Mutations in a minibinder against a Vibrio beta-propeller protein

The target is a PQQ-binding-like beta-propeller repeat protein from Vibrio, possibly a single domain of it.

Target sequence: ALPICFNGQLTSIDLQSGRPMWKRSYSSATDLATDGSRLYLVTDKDHLVAVDARSGTELWSNKKLEYRQLSAPVMINNHVVVGDSEGYLHWLNRSTGEFVAQQLIDDSGFAVSPVVTSGGYVLVTRNGDVKKLTINK

Starting binder sequence: MSRFEKMVDNWEKHIKKNGLNVEKLIEEAESMYKIVTKDHTQYLASGDDSEETEEILENLREQIKQLFMLISILESVKERLSQ

Predicted structure:
Amino acid sequence: ALPICFNGQLTSIDLQSGRPMWKRSYSSATDLATDGSRLYLVTDKDHLVAVDARSGTELWSNKKLEYRQLSAPVMINNHVVVGDSEGYLHWLNRSTGEFVAQQLIDDSGFAVSPVVTSGGYVLVTRNGDVKKLTINK
Amino acid sequence: MSRFEKMVDNWEKHIKKNGLNVEKLIEEAESMYKIVTKDHTQYLASGDDSEETEEILENLREQIKQLFMLISILESVKERLSQ
Repeated sequence: ALPICFNGQLTSIDLQSGRPMWKRSYSSATDLATDGSRLYLVTDKDHLVAVDARSGTELWSNKKLEYRQLSAPVMINNHVVVGDSEGYLHWLNRSTGEFVAQQLIDDSGFAVSPVVTSGGYVLVTRNGDVKKLTINK
Repeated sequence: MSRFEKMVDNWEKHIKKNGLNVEKLIEEAESMYKIVTKDHTQYLASGDDSEETEEILENLREQIKQLFMLISILESVKERLSQ
């Protein structure tokens, strides 16, 4: 089974038959993230959702960041990380969707999702600044 | 008939029966390929060599292979339908 985004639907498709195995309706404007077993997405209301890639079952949903204009999620070790329009990074446990940490990086907000590098990650702010931060968790 | 040709046949039938747009399907598959490839690169760049991370990388590589196969199938269907 192979999940793809198709016409605003998250669909799993059987490669041999071309037929959908499951479909889920999620409204998302950002790229999703995956670890191969789970899909992570930010909805248009800024809810962070994890979906099982094989079954399409929603594993968790975190709605506490609603309307904060979240960036696309990125996977960093055992966390799902999103930035918001006020320049906060929010760290959630990948398995449960519960908050682990919140850190203010820059109050101009983020232009793109964080990029993971060896030993850290790179952020681009809306002001055009590039910041590299160290992963110390 | 090869396994690949069977897949192309099955996809052509499905696309025709349901009136699907093969060019749009290719665009969606290519978009997903880009996402999975980016995530694979990010996990690789993290430097984490744990067993958990190696399993994630393995899963992502398999998805990359499957997406490449899907795009290949859809390109073949597109070629057939243009005739």

All structures and binding changes described here are computed predictions, not laboratory measurements.

1. Put simply, M32→K + S46→A + L70→R is predicted to make the binder stick less tightly. In the parent sequence, M32 (helix 2) rests against target I4 and L32, L70 (helix 3) against target L2 and L15, and S46 only skims the surface. The binder shifts, and none of the replacements holds a lasting contact. Charged side chains probably suit these leucine-rich surfaces poorly.

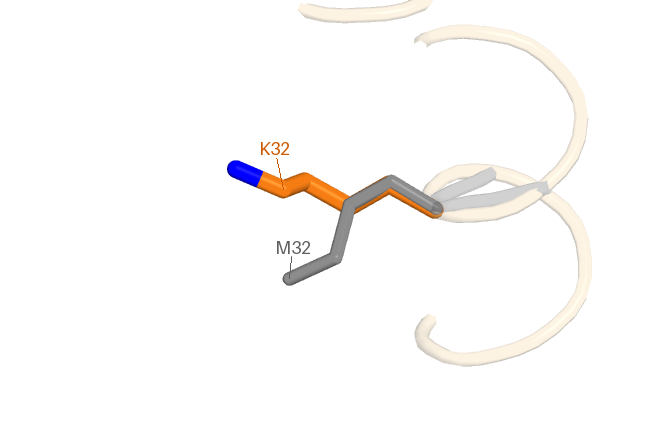
M32→K, with the old binder laid onto the new pose and no target residue near enough to draw; close-ups show old side chains in gray, new ones in orange and target residues in blue. In every panel, a dashed line is a polar contact in that particular model; only those that persist from model to model count as bonds in the text.

2. Following W11→F + M32→A + Q66→E, the modelled complex is far less stable, with no reliable arrangement. W11 (helix 1) originally touches target I13 and G18 and hydrogen-bonds to the target L15 backbone, a bond phenylalanine's ring cannot make. Alanine also removes most of M32's nonpolar bulk, while Q66 (helix 3) lies against target L2 and L15. The individual contributions cannot be separated.

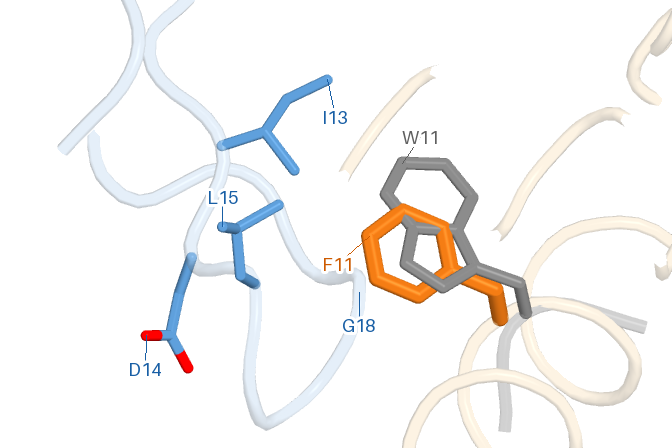
W11→F beside target I13, D14, L15 and G18.

3. H14→Y + E28→D greatly weakens predicted binding. In the parent sequence, H14 (helix 1) lies along target G18 and R19 and hydrogen-bonds to the G18 backbone, while E28 (helix 2) meets target C5 and F6. The mutant cannot be placed with confidence, so its contacts offer no explanation.

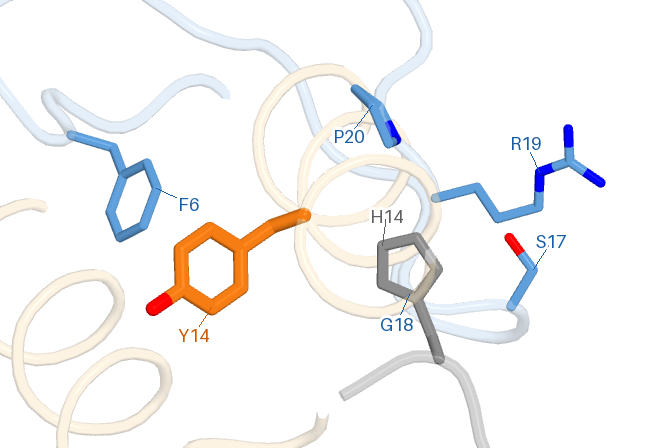
H14→Y, laid onto the earlier pose, with target F6, S17, G18, R19 and P20.

4. Put simply, W11→H + K24→Q + A45→E is expected to make the binder stick more tightly. H11 gives up target I13 but keeps the bond to the target L15 backbone, plausibly because histidine also offers a ring NH. Q24 (helix 2) retains the hydrogen bond to target N7 and adds contact with target F6. E45 (helix 2) loses alanine's backbone bond to target S118, while binder Y43 switches its hydrogen bond from target R94 to the target N77 backbone. All three mutations enter the parent sequence.

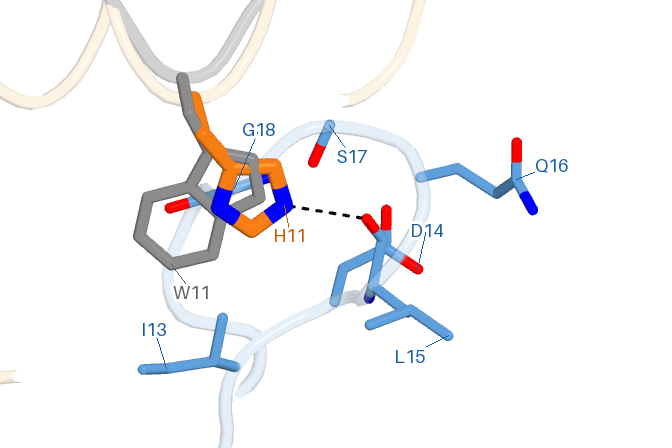
W11→H with the target stretch from I13 to G18.

5. Following Y43→E + E45→R + I73→Y, the predicted complex is much less stable and the binder sits differently. Y43 (helix 2) had covered target D35, M75 and N77, whereas E43 finds no lasting partner. Y73 (helix 3) leaves target L15 to graze target F6, and R45 merely brushes target Q16. Replacing an aromatic ring with an acid near target D35 may contribute.

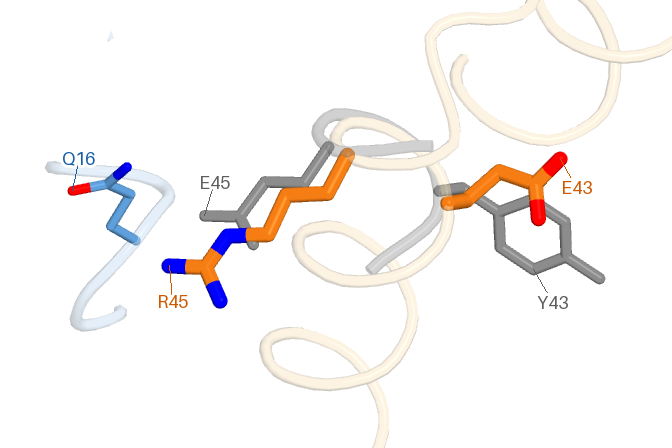
Y43→E and E45→R with target Q16, the old binder laid onto the new pose.

6. L25→E + E52→M + I73→T sharply weakens modelled binding and repositions the binder. L25 (helix 2) no longer meets target F6, and T73 leaves target L15. E52 (helix 3) had formed a salt bridge with target R94 and a hydrogen bond with target N78, neither of which M52 retains. Each replacement plausibly mismatches its former partner in polarity or charge.

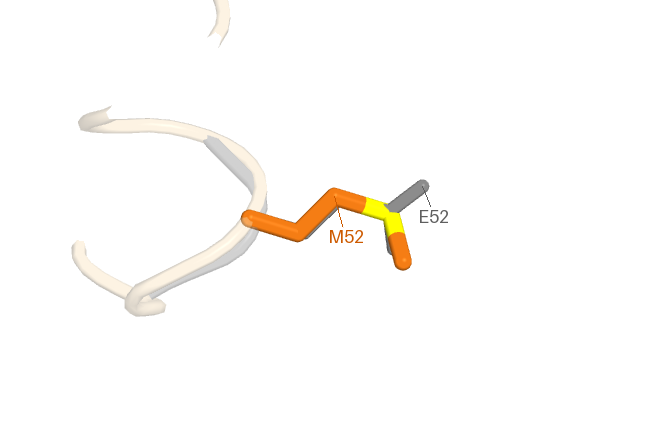
E52→M, with the old binder laid onto the new pose and no target residue within drawing range.

7. Put simply, L25→R + L67→K + L70→M is predicted to make the binder stick far less tightly. The original leucines contact target F6 (from L25), L2 (from L67 and L70, helix 3) and L15 (from L70). No dependable placement emerges, perhaps because two positive charges now replace residues that faced nonpolar surface.

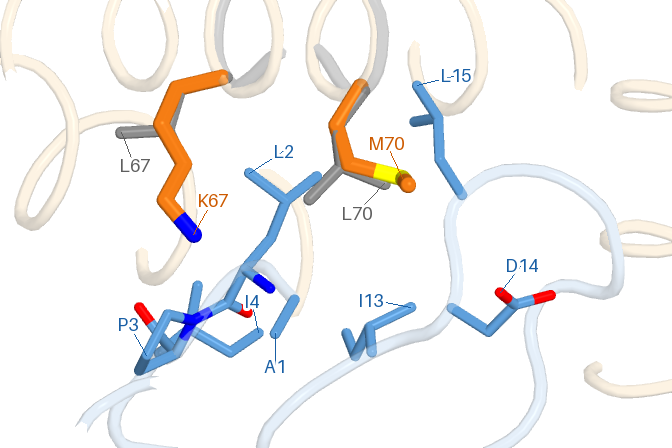
L70→M and L67→K, laid onto the earlier pose, with target A1 to I4 and I13 to L15.

8. Following Q66→D + M69→L, the computed complex is about equally stable. D66 keeps glutamine's contact with target L2 and adds target L15, while L69 (helix 3) only grazes L15, where methionine had rested. Gains and losses around this leucine may cancel. The parent sequence stays unchanged.

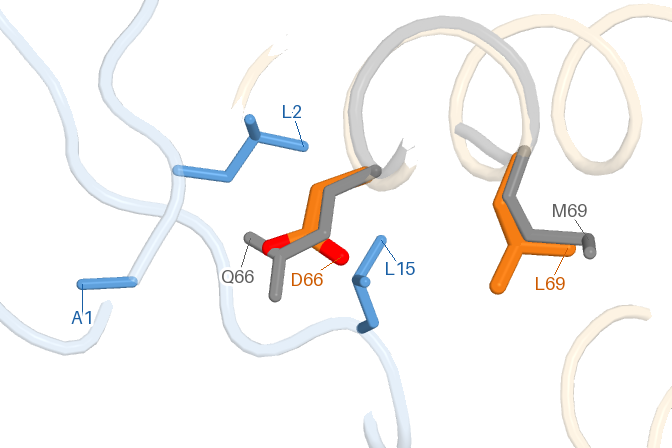
Q66→D and M69→L near target A1, L2 and L15.

9. H14→Y + D39→S improves predicted binding. The larger ring of Y14 extends beyond target G18 and R19 to P20, and aromatic rings often pair well with proline. S39 (helix 2) preserves the hydrogen bond to the target T34 backbone with less bulk and no charge. Binder M32 and V36 also gain contact with target L2. Both mutations are carried forward, though neither can be credited alone. Tyrosine at 14, also present in mutant 3, is evidently acceptable in this setting.

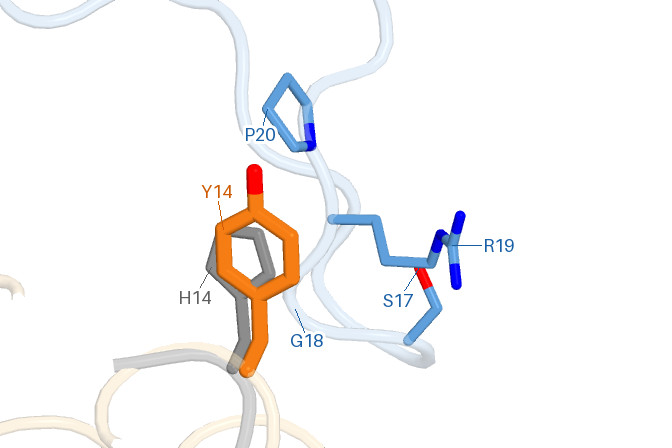
H14→Y alongside target S17, G18, R19 and P20.

10. Put simply, E28→D + K34→A + Q63→M is expected to make the binder stick much less tightly. The shorter D28 keeps target I4 but loses target C5. Q63 (helix 3) had touched target A1, L2 and G36 and hydrogen-bonded to the L2 backbone, whereas M63 retains only G36. Binder position 34 (helix 2) has no lasting target contact before or after. These losses may not fully explain so large a drop.

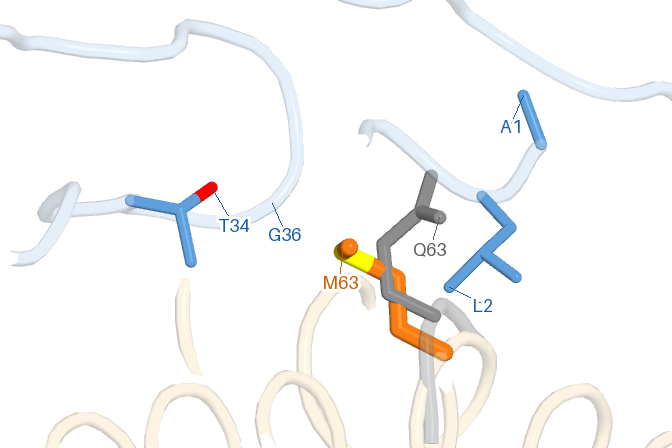
Q63→M with target A1, L2, T34 and G36.

11. Following Q63→M + Q66→D, the modelled complex is about as stable as before. The hydrogen bonds from Q63 and Q66 to the backbone of target L2 and A1, respectively, disappear. Instead, M63 meets target P3 and G36, and D66 meets target L2 and L15. Packing seems able to replace these bonds, so Q63→M is not always costly. Neither mutation is kept.

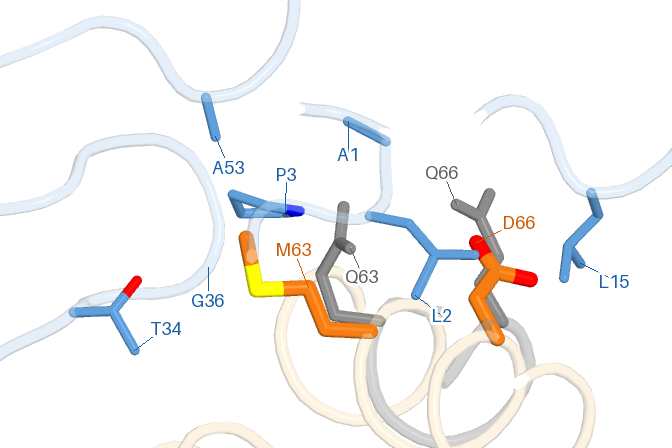
Q63→M and Q66→D among target A1, L2, P3, L15, T34, G36 and A53.

12. R3→E + E28→D + M69→L has essentially no effect on predicted binding. E3 (helix 1) keeps the hydrogen bond to target Q16, whose amide can pair with either charge. D28 moves from target I4 and C5 to N7, and L69 stays on target L15. The parent sequence is retained, but this tolerance suggests that E28→D alone does not account for mutants 3 and 10.

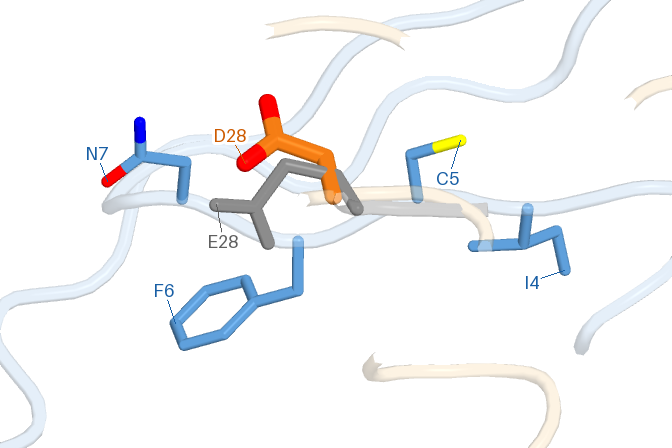
E28→D next to target I4, C5, F6 and N7.

13. Put simply, N10→M + Y14→I + E45→F is predicted to make the binder stick far less tightly. M10 (helix 1) still touches target S17 but lacks asparagine's hydrogen bond to the target Q16 backbone. I14 keeps target R19 while losing G18 and P20, and F45, like glutamate, only skims the surface. This target loop probably favors a polar amide and a flat ring.

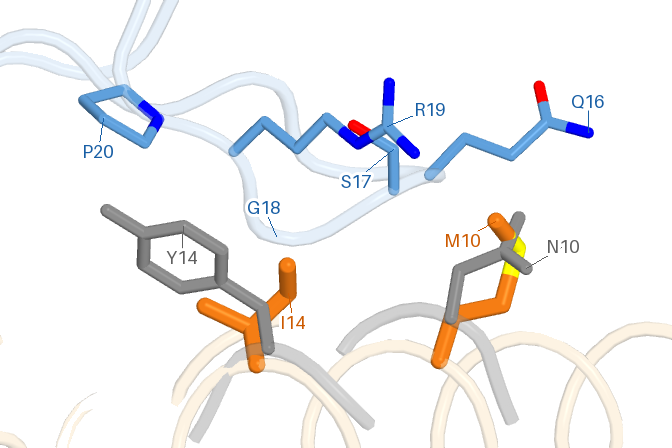
Y14→I and N10→M along the target loop from Q16 to P20.

14. Following D48→Y + Q66→L + L70→M, the computed complex is less stable. Y48, in a binder loop, settles against target N77, which aspartate only brushed, and M70 spreads from target L15 to L2 and I13. L66 trades target L15 and the A1 backbone bond for target L2, which binder M32 and V36 no longer reach. That bond is dispensable in mutant 11, so the contacts give no clear cause.

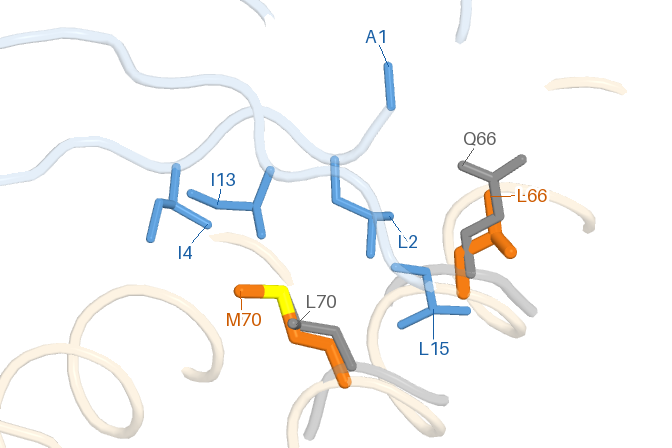
L70→M and Q66→L with target A1, L2, I4, I13 and L15.

15. I35→N + Q66→A + L70→Q weakens predicted binding. N35 (helix 2) and Q70 remain on target L32 and L15, respectively, but present polar amides to these leucines, probably a poorer match. A66 loses target A1 and scarcely reaches target L15. Binder H11 also loses its bond to the target L15 backbone.

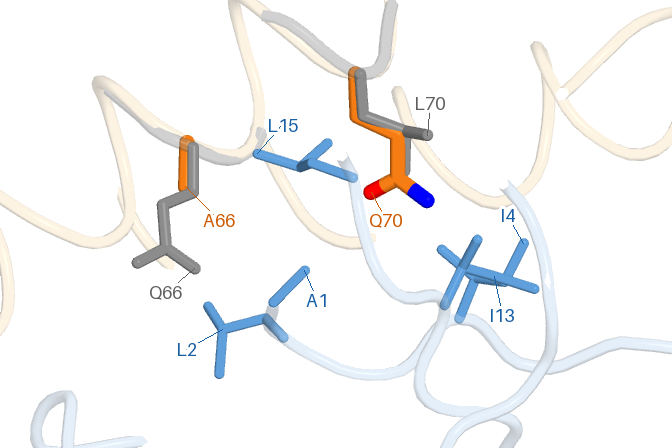
Q66→A and L70→Q near target A1, L2, I4, I13 and L15.

16. Put simply, R3→E + S46→A is expected to leave the binder sticking about as before. E3 loses the hydrogen bond to target Q16. S46 (helix 2) only grazes target N77, and A46 brushes a wider patch, including target V116 and I135, without packing firmly. Both positions appear peripheral, and neither mutation is kept.

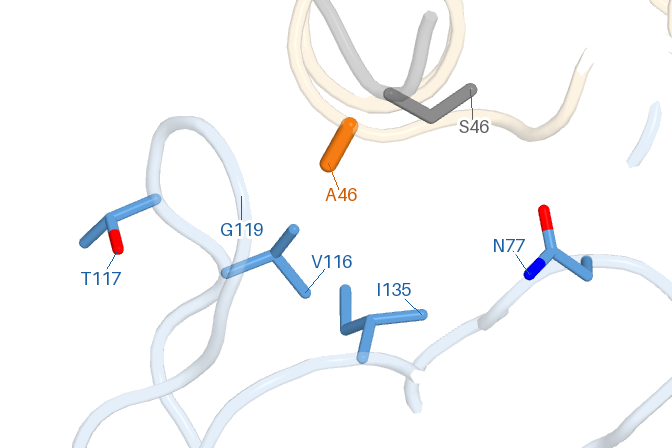
S46→A with target N77, V116, T117, G119 and I135.

17. Following M32→I + M69→S, the modelled complex is less stable. I32 keeps target L32 but exchanges target L2 for I4, and binder V36 also loses L2. S69 still meets target L15, with much less nonpolar surface. Branched isoleucine may fit less well than flexible methionine, though the serine could equally be responsible.

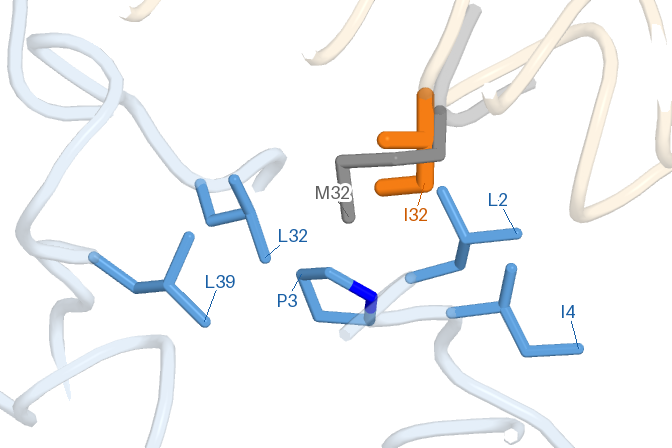
M32→I among target L2, P3, I4, L32 and L39.

The best design is mutant 9, which carries W11→H + H14→Y + K24→Q + D39→S + A45→E. Its interface is confidently modelled, and its predicted binding is far better than that of the starting binder.

Final binder sequence: MSRFEKMVDNHEKYIKKNGLNVEQLIEEAESMYKIVTKSHTQYLESGDDSEETEEILENLREQIKQLFMLISILESVKERLSQ

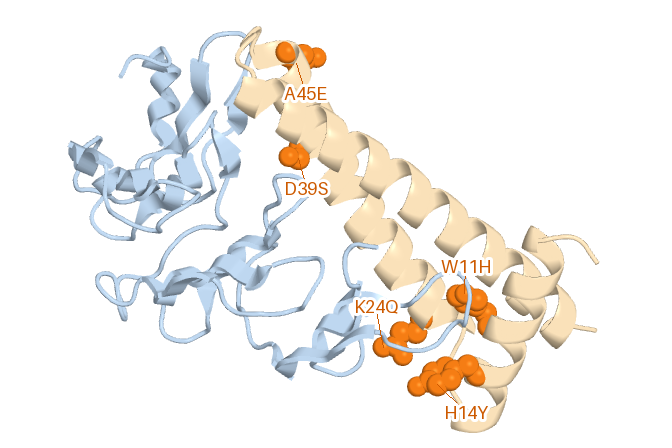
The whole final complex, with the target in pale blue, the binder in pale orange and side chains that differ from the start as orange spheres.

Because the mutations come in groups, the preferences of single positions are inferred. Along the target loop from L15 to P20, the predictions favor hydrogen-bonding side chains at binder positions 10 and 11 (asparagine and histidine) and an aromatic ring at 14. Against target L2, F6, L15 and L32, they favor nonpolar binder residues: L25, M32, I35, V36, methionine or leucine at 69, and L70. On the remaining surface, they favor a small hydrogen-bonding residue at binder position 39 for the target T34 backbone, binder Y43 on target M75 and N77, and acidic binder E52 opposite target R94.

Binder positions 3 and 46 appear permissive, while 28, 63 and 66 accept some replacements depending on the accompanying mutations. The predictions disfavor charged or polar substitutions in the nonpolar patch, and combinations that remove the rings at binder positions 14 and 43 or the acid at 52. Every mutant that alters binder M32 or L70 is predicted to bind less well, even when the replacement is also nonpolar.